The target is shikimate kinase: MAPVCVLVGAPGSGKTTVGRALAELLGVEFRDTDLDIEATVGKPISEIFIDEGEAHFRTLERAAVATALATTAGVLALGGGAVLAEETRSALVGHTVVHLSVELPDAVRRVGLGAGRPLLAVNPRATLKYLLEQRRPHYAAVATATVVTDGRTPEQLAVEVAALLPS

The starting design is a 73-residue minibinder: MRNEEWRRMTDAEKVELLTELLRLAREARERGEPDREVLENLYSLIEYVAFGPDGADETPEAFALLRAAHRRA

The site spans the target's glycine-rich loop around Gly12, a mostly helical stretch from Asp34 to Arg58, and the region from Ala107 to Glu133. All structures here are computed, and each replacement's effect is judged from a prediction of the interface, with nothing measured. Each candidate is compared with the parent sequence, the best design up to that point.

Problem: Binder Phe63, in helix 4, rests against target Glu52 and Gly53. What does F63S do?

Solution: The candidate ranks far worse, and no reliable pose emerges. Serine is probably too small and polar to cover the surface that the ring does.

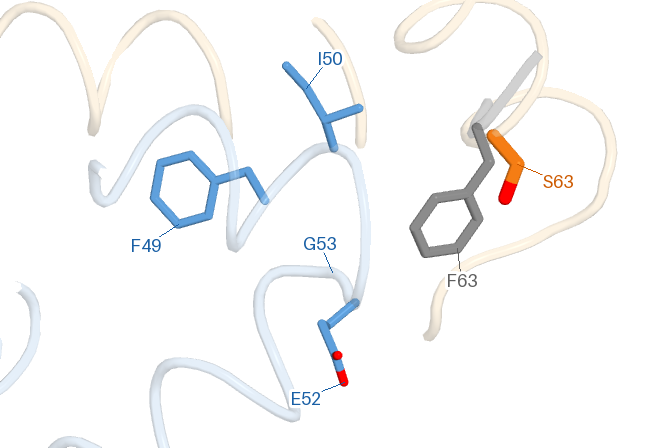
F63S overlaid on the parent pose near target Glu52 and Gly53, with the old side chain gray, the new one orange and target residues blue. In every panel, a dashed line is a polar contact in that particular model; some don't hold up in repeat predictions, and the text doesn't count them.

Problem: Binder Arg29, in helix 2, forms a salt bridge with target Glu38 and touches Pro44. How does R29H fare?

Solution: It ranks far worse, leaving the binder's placement uncertain. A short, rigid ring may fit poorly where a flexible side chain lies.

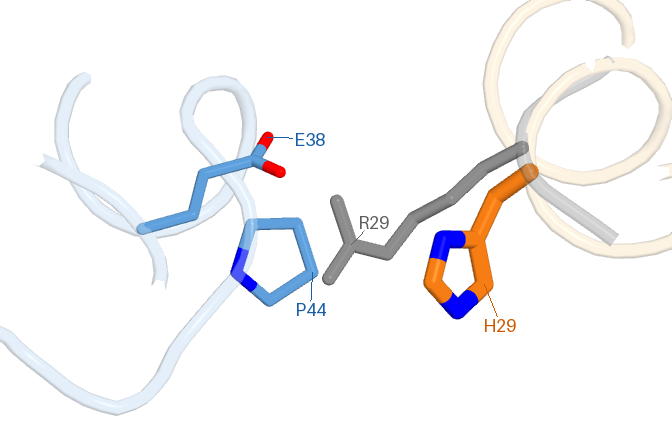
R29H overlaid on the parent pose beside target Glu38 and Pro44.

Problem: Binder Asn3, in helix 1, has no consistent contact with the target. What follows from N3P?

Solution: The modelled interaction gets much stronger, and this becomes the parent sequence. Binder Pro3 and Tyr48 now meet target Tyr130 in place of binder Arg2. Hydrogen bonds also join the binder's Met1 backbone to target Thr127, and binder Glu40 to the target's Gly80 backbone. Proline plausibly steadies the start of the helix while offering a nonpolar face to the tyrosine.

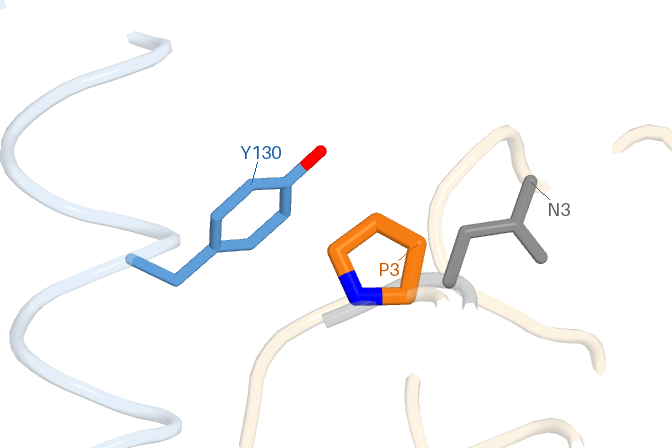
N3P beside target Tyr130.

Problem: Binder Tyr48, in helix 3, lies against target Thr127, Tyr130 and Leu131. What happens with Y48R?

Solution: The ranking is far worse, with no dependable pose. This largely nonpolar patch likely suits an aromatic ring better than a charge.

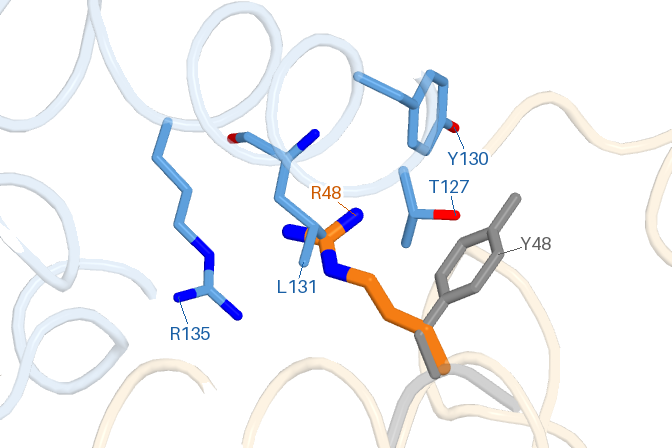
Y48R overlaid on the parent pose near target Thr127, Tyr130 and Leu131.

Problem: Binder Leu17, in helix 2, only grazes target Leu120. How does L17G compare?

Solution: It ranks better and is carried forward. Gly17 lightly brushes target Pro118, Leu119 and Val122. Binder Met9 and Glu13 gain contact with target Ala121, and binder Glu16 with target Pro118, although binder Glu20 loses its salt bridge to target Arg117. Removing bulk may let this target segment settle closer.

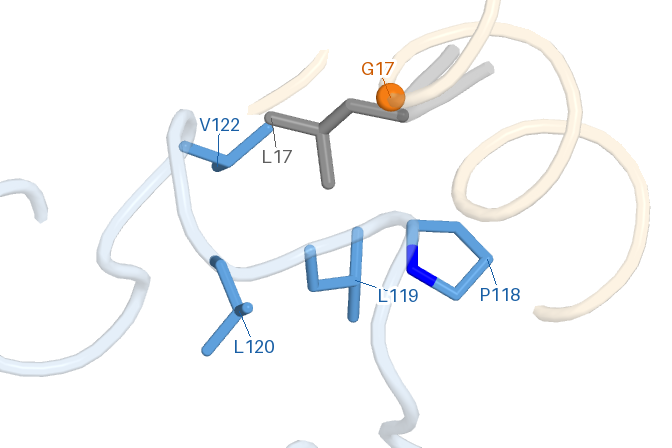
L17G with target Pro118, Leu119, Leu120 and Val122.

Problem: Binder Glu16, in helix 2, leans on target Pro118. Does E16D matter?

Solution: The ranking is about level, so the parent sequence stays. Aspartate scarcely reaches the proline, suggesting that this contact contributes little.

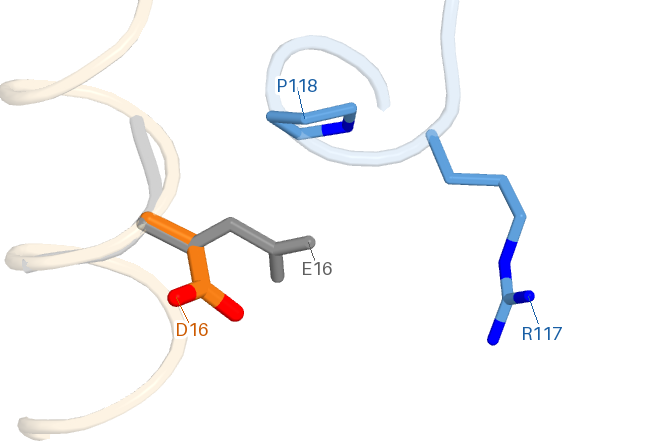
E16D near target Arg117 and Pro118.

Problem: Binder Phe51, in helix 3, contacts target Phe49, Gly53 and Glu54. What comes of F51K?

Solution: This candidate ranks far worse and cannot be placed reliably. Lysine could in principle pair with the glutamate, but that apparently cannot replace the ring's packing.

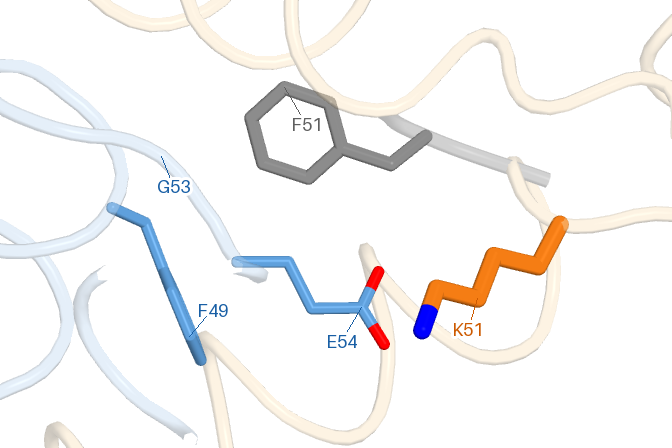
F51K overlaid on the parent pose at target Phe49, Gly53 and Glu54.

Problem: Binder Gly55, in a loop, hydrogen-bonds through its backbone to target Glu54. What does G55H do?

Solution: The modelled interaction gets much weaker. Histidine touches and hydrogen-bonds to that glutamate, binder Glu27 pairs with target Arg117, and binder Arg67 meets target Ile50. However, binder Glu13 leaves target Ala121, and binder Glu16 and Glu20 leave target Pro118. The loop may need glycine's conformational freedom to keep the helices seated.

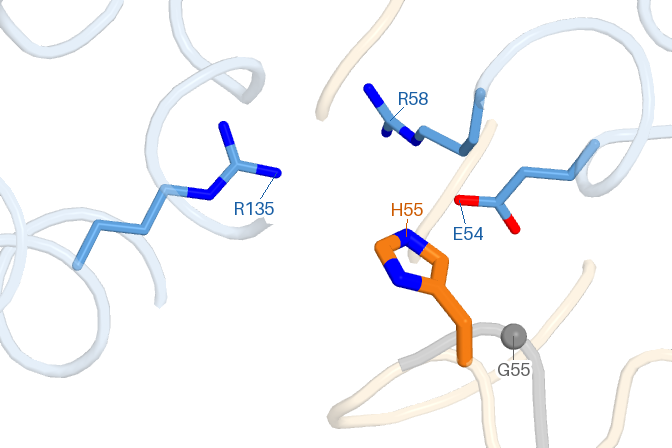
G55H with target Glu54, Arg58 and Arg135.

Problem: Binder Tyr43, in helix 3, hydrogen-bonds to target Glu38 and rests on Ile45 and Ser46. Where does Y43Q rank?

Solution: It ranks far worse. Glutamine touches target Ile45, Ser46 and Phe49 but lacks the bond to Glu38. Other contacts also go, including binder Glu33's salt bridge to target Arg20. Tyrosine probably supplies both reach and a broad packing surface.

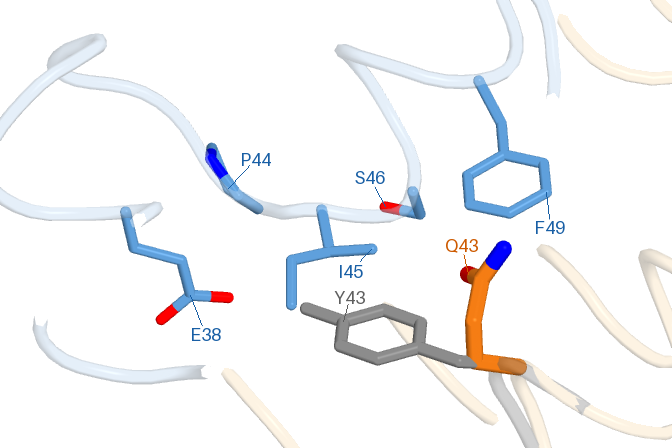
Y43Q among target Glu38, Ile45, Ser46 and Phe49.

Problem: Binder Asn41, in helix 3, touches target Pro11 and Leu128. What is the effect of N41V?

Solution: The modelled interaction gets stronger, giving a new parent sequence. Valine keeps both contacts and adds target Ala107, Val108 and Val111, a nonpolar pocket that likely prefers it to an amide. Among other shifts, binder Arg2 pairs with target Glu133, and binder Glu37 trades hydrogen bonding at target Gly12 for Thr17.

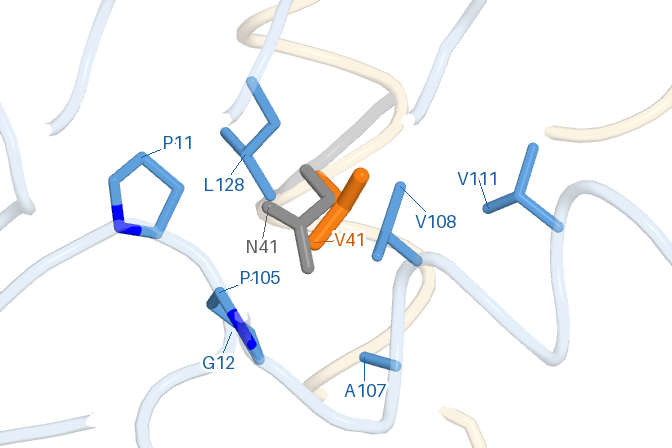
N41V among target Pro11, Ala107, Val108, Val111 and Leu128.

Problem: Binder Glu13, in helix 2, sits against target Ala121. How does E13D fare?

Solution: The ranking hardly moves, and the replacement is not kept. Aspartate makes the same contact, so the extra length seems unnecessary.

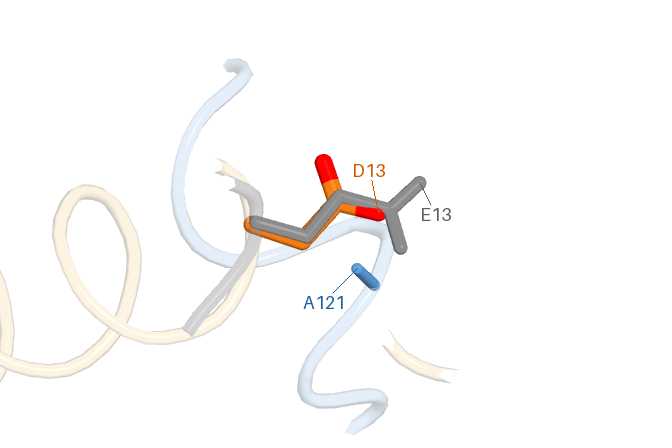
E13D beside target Ala121.

Problem: Binder Phe51 still lies against target Phe49, Gly53 and Glu54. What about F51R?

Solution: It ranks far worse, without a trustworthy pose. Arginine's flat but charged tip appears to be no substitute for a nonpolar ring.

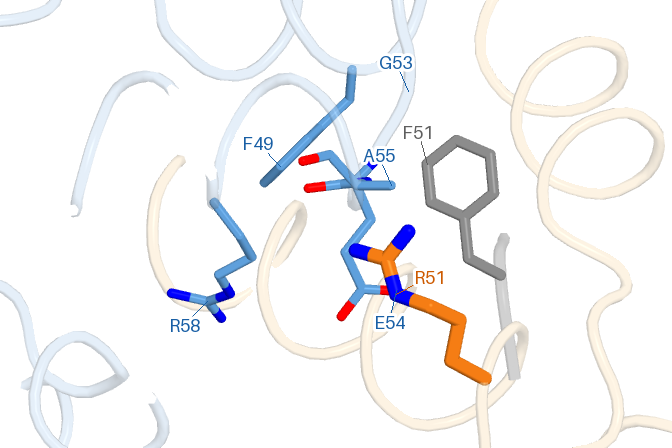
F51R overlaid on the parent pose near target Phe49, Gly53, Glu54 and Arg58.

Problem: Binder Leu66, in helix 4, contacts target Phe49 and Ile50. What does L66P bring?

Solution: The ranking is far worse, and the complex has no reliable arrangement. Proline within a helix probably distorts it, besides removing leucine's hydrophobic contact.

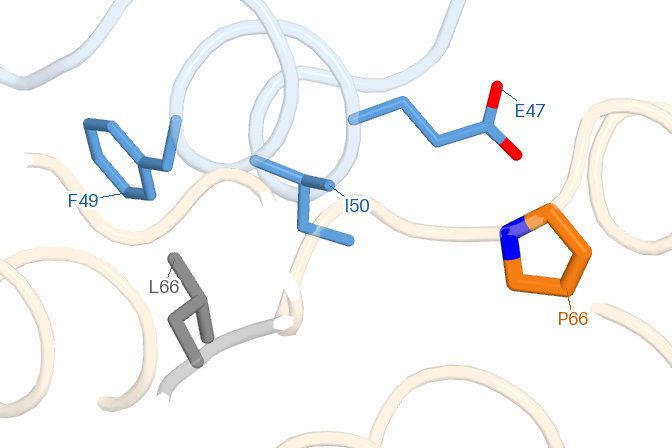
L66P overlaid on the parent pose beside target Phe49 and Ile50.

Problem: Binder Glu37, in helix 3, touches target Gly12 and hydrogen-bonds to the backbone of Gly14, Thr16 and Thr17, as well as Thr17's side chain. What happens with E37D?

Solution: The modelled interaction is about unchanged, and glutamate stays. Aspartate keeps only the contact with target Gly12, while binder Leu45 regains target Leu128. The contacts do not explain why losing those bonds costs so little.

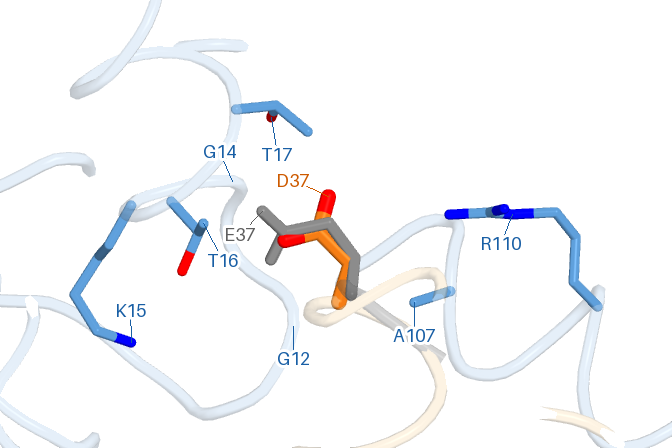
E37D near target Gly12, Gly14, Thr16 and Thr17.

Problem: Binder Glu20, in helix 2, hydrogen-bonds to the target's Gly116 backbone and touches Leu119. How does E20D compare?

Solution: It ranks about the same and is not retained. Aspartate keeps target Leu119 and swaps the hydrogen bond for a salt bridge to Arg117, while binder Leu21 loses target Leu119. These changes may cancel.

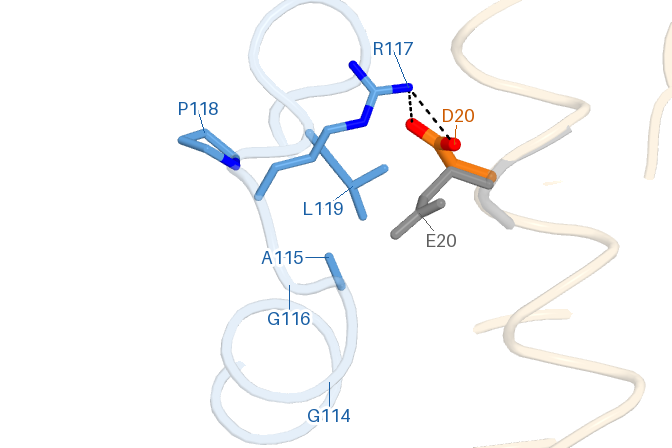
E20D with target Gly116, Arg117 and Leu119.

Problem: Binder Arg29 still pairs with target Glu38 and touches Pro44. What does R29Q do?

Solution: The ranking holds roughly steady, so the parent sequence remains. Glutamine keeps target Pro44 and hydrogen-bonds to Ser46. The salt bridge thus seems dispensable, and histidine's result, in an earlier parent, may reflect shape more than charge.

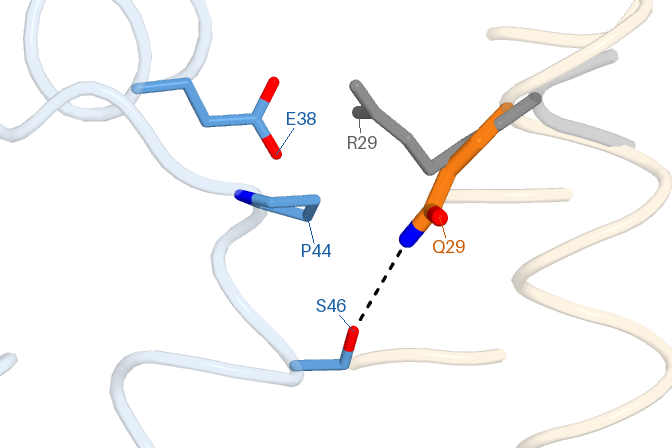
R29Q beside target Glu38, Pro44 and Ser46.

Problem: Binder Arg36, in helix 3, lies along target Thr16 and Leu35. Does R36K make a difference?

Solution: The two rank about equally, and arginine stays. Lysine makes the same contacts, presumably through its similar hydrocarbon stem.

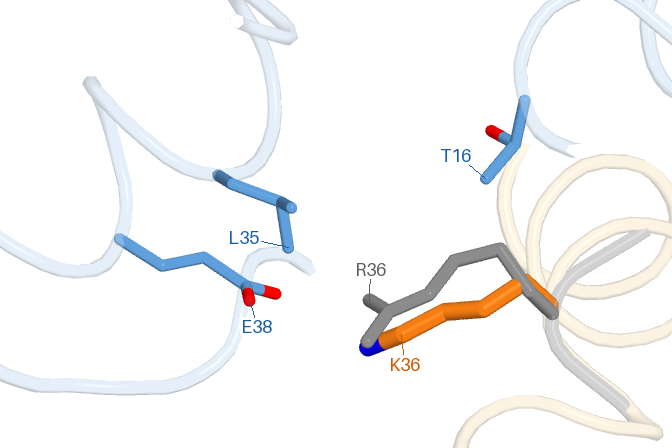
R36K near target Thr16, Leu35 and Glu38.

Problem: Binder Phe51 covers target Phe49, Gly53 and Glu54. How does F51I fare?

Solution: The modelled interaction gets much weaker. Isoleucine reaches only target Glu54, binder Glu37 loses backbone bonds to target Thr16 and Thr17, and binder Glu40 nears the like-charged target Asp32. Together with lysine and arginine, this suggests that the position needs the ring's shape as well as its hydrophobicity.

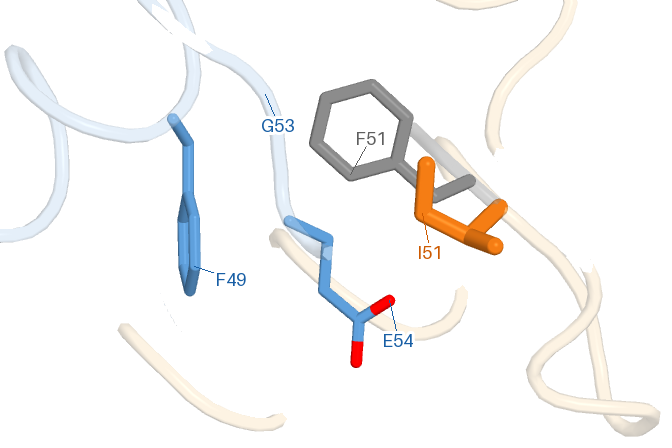
F51I with target Phe49, Gly53 and Glu54.

The best design carries N3P, L17G and N41V, ranks far better than the start, and has a confidently predicted interface: MRPEEWRRMTDAEKVEGLTELLRLAREARERGEPDREVLEVLYSLIEYVAFGPDGADETPEAFALLRAAHRRA

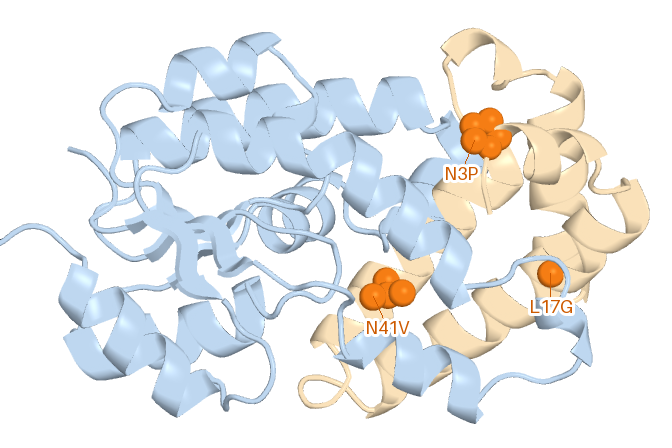
The final complex, with the target pale blue, the binder pale orange and side chains that differ from the start as orange spheres.

The predictions favor a binder with aromatic rings at Tyr43, Tyr48, Phe51 and Phe63, facing the target's Ile45 to Glu54 stretch and its Tyr130 patch, with binder Leu66 against target Phe49 and Ile50. They also favor proline at binder position 3, minimal bulk at 17 and a compact hydrophobic side chain at 41. Position 29 accepts flexible arginine or glutamine, 36 accepts lysine, and 13, 16, 20 and 37 each tolerate a shorter acid. They argue against replacing those aromatic rings, putting histidine at 29 or in place of the loop's Gly55, and interrupting helix 4 with proline.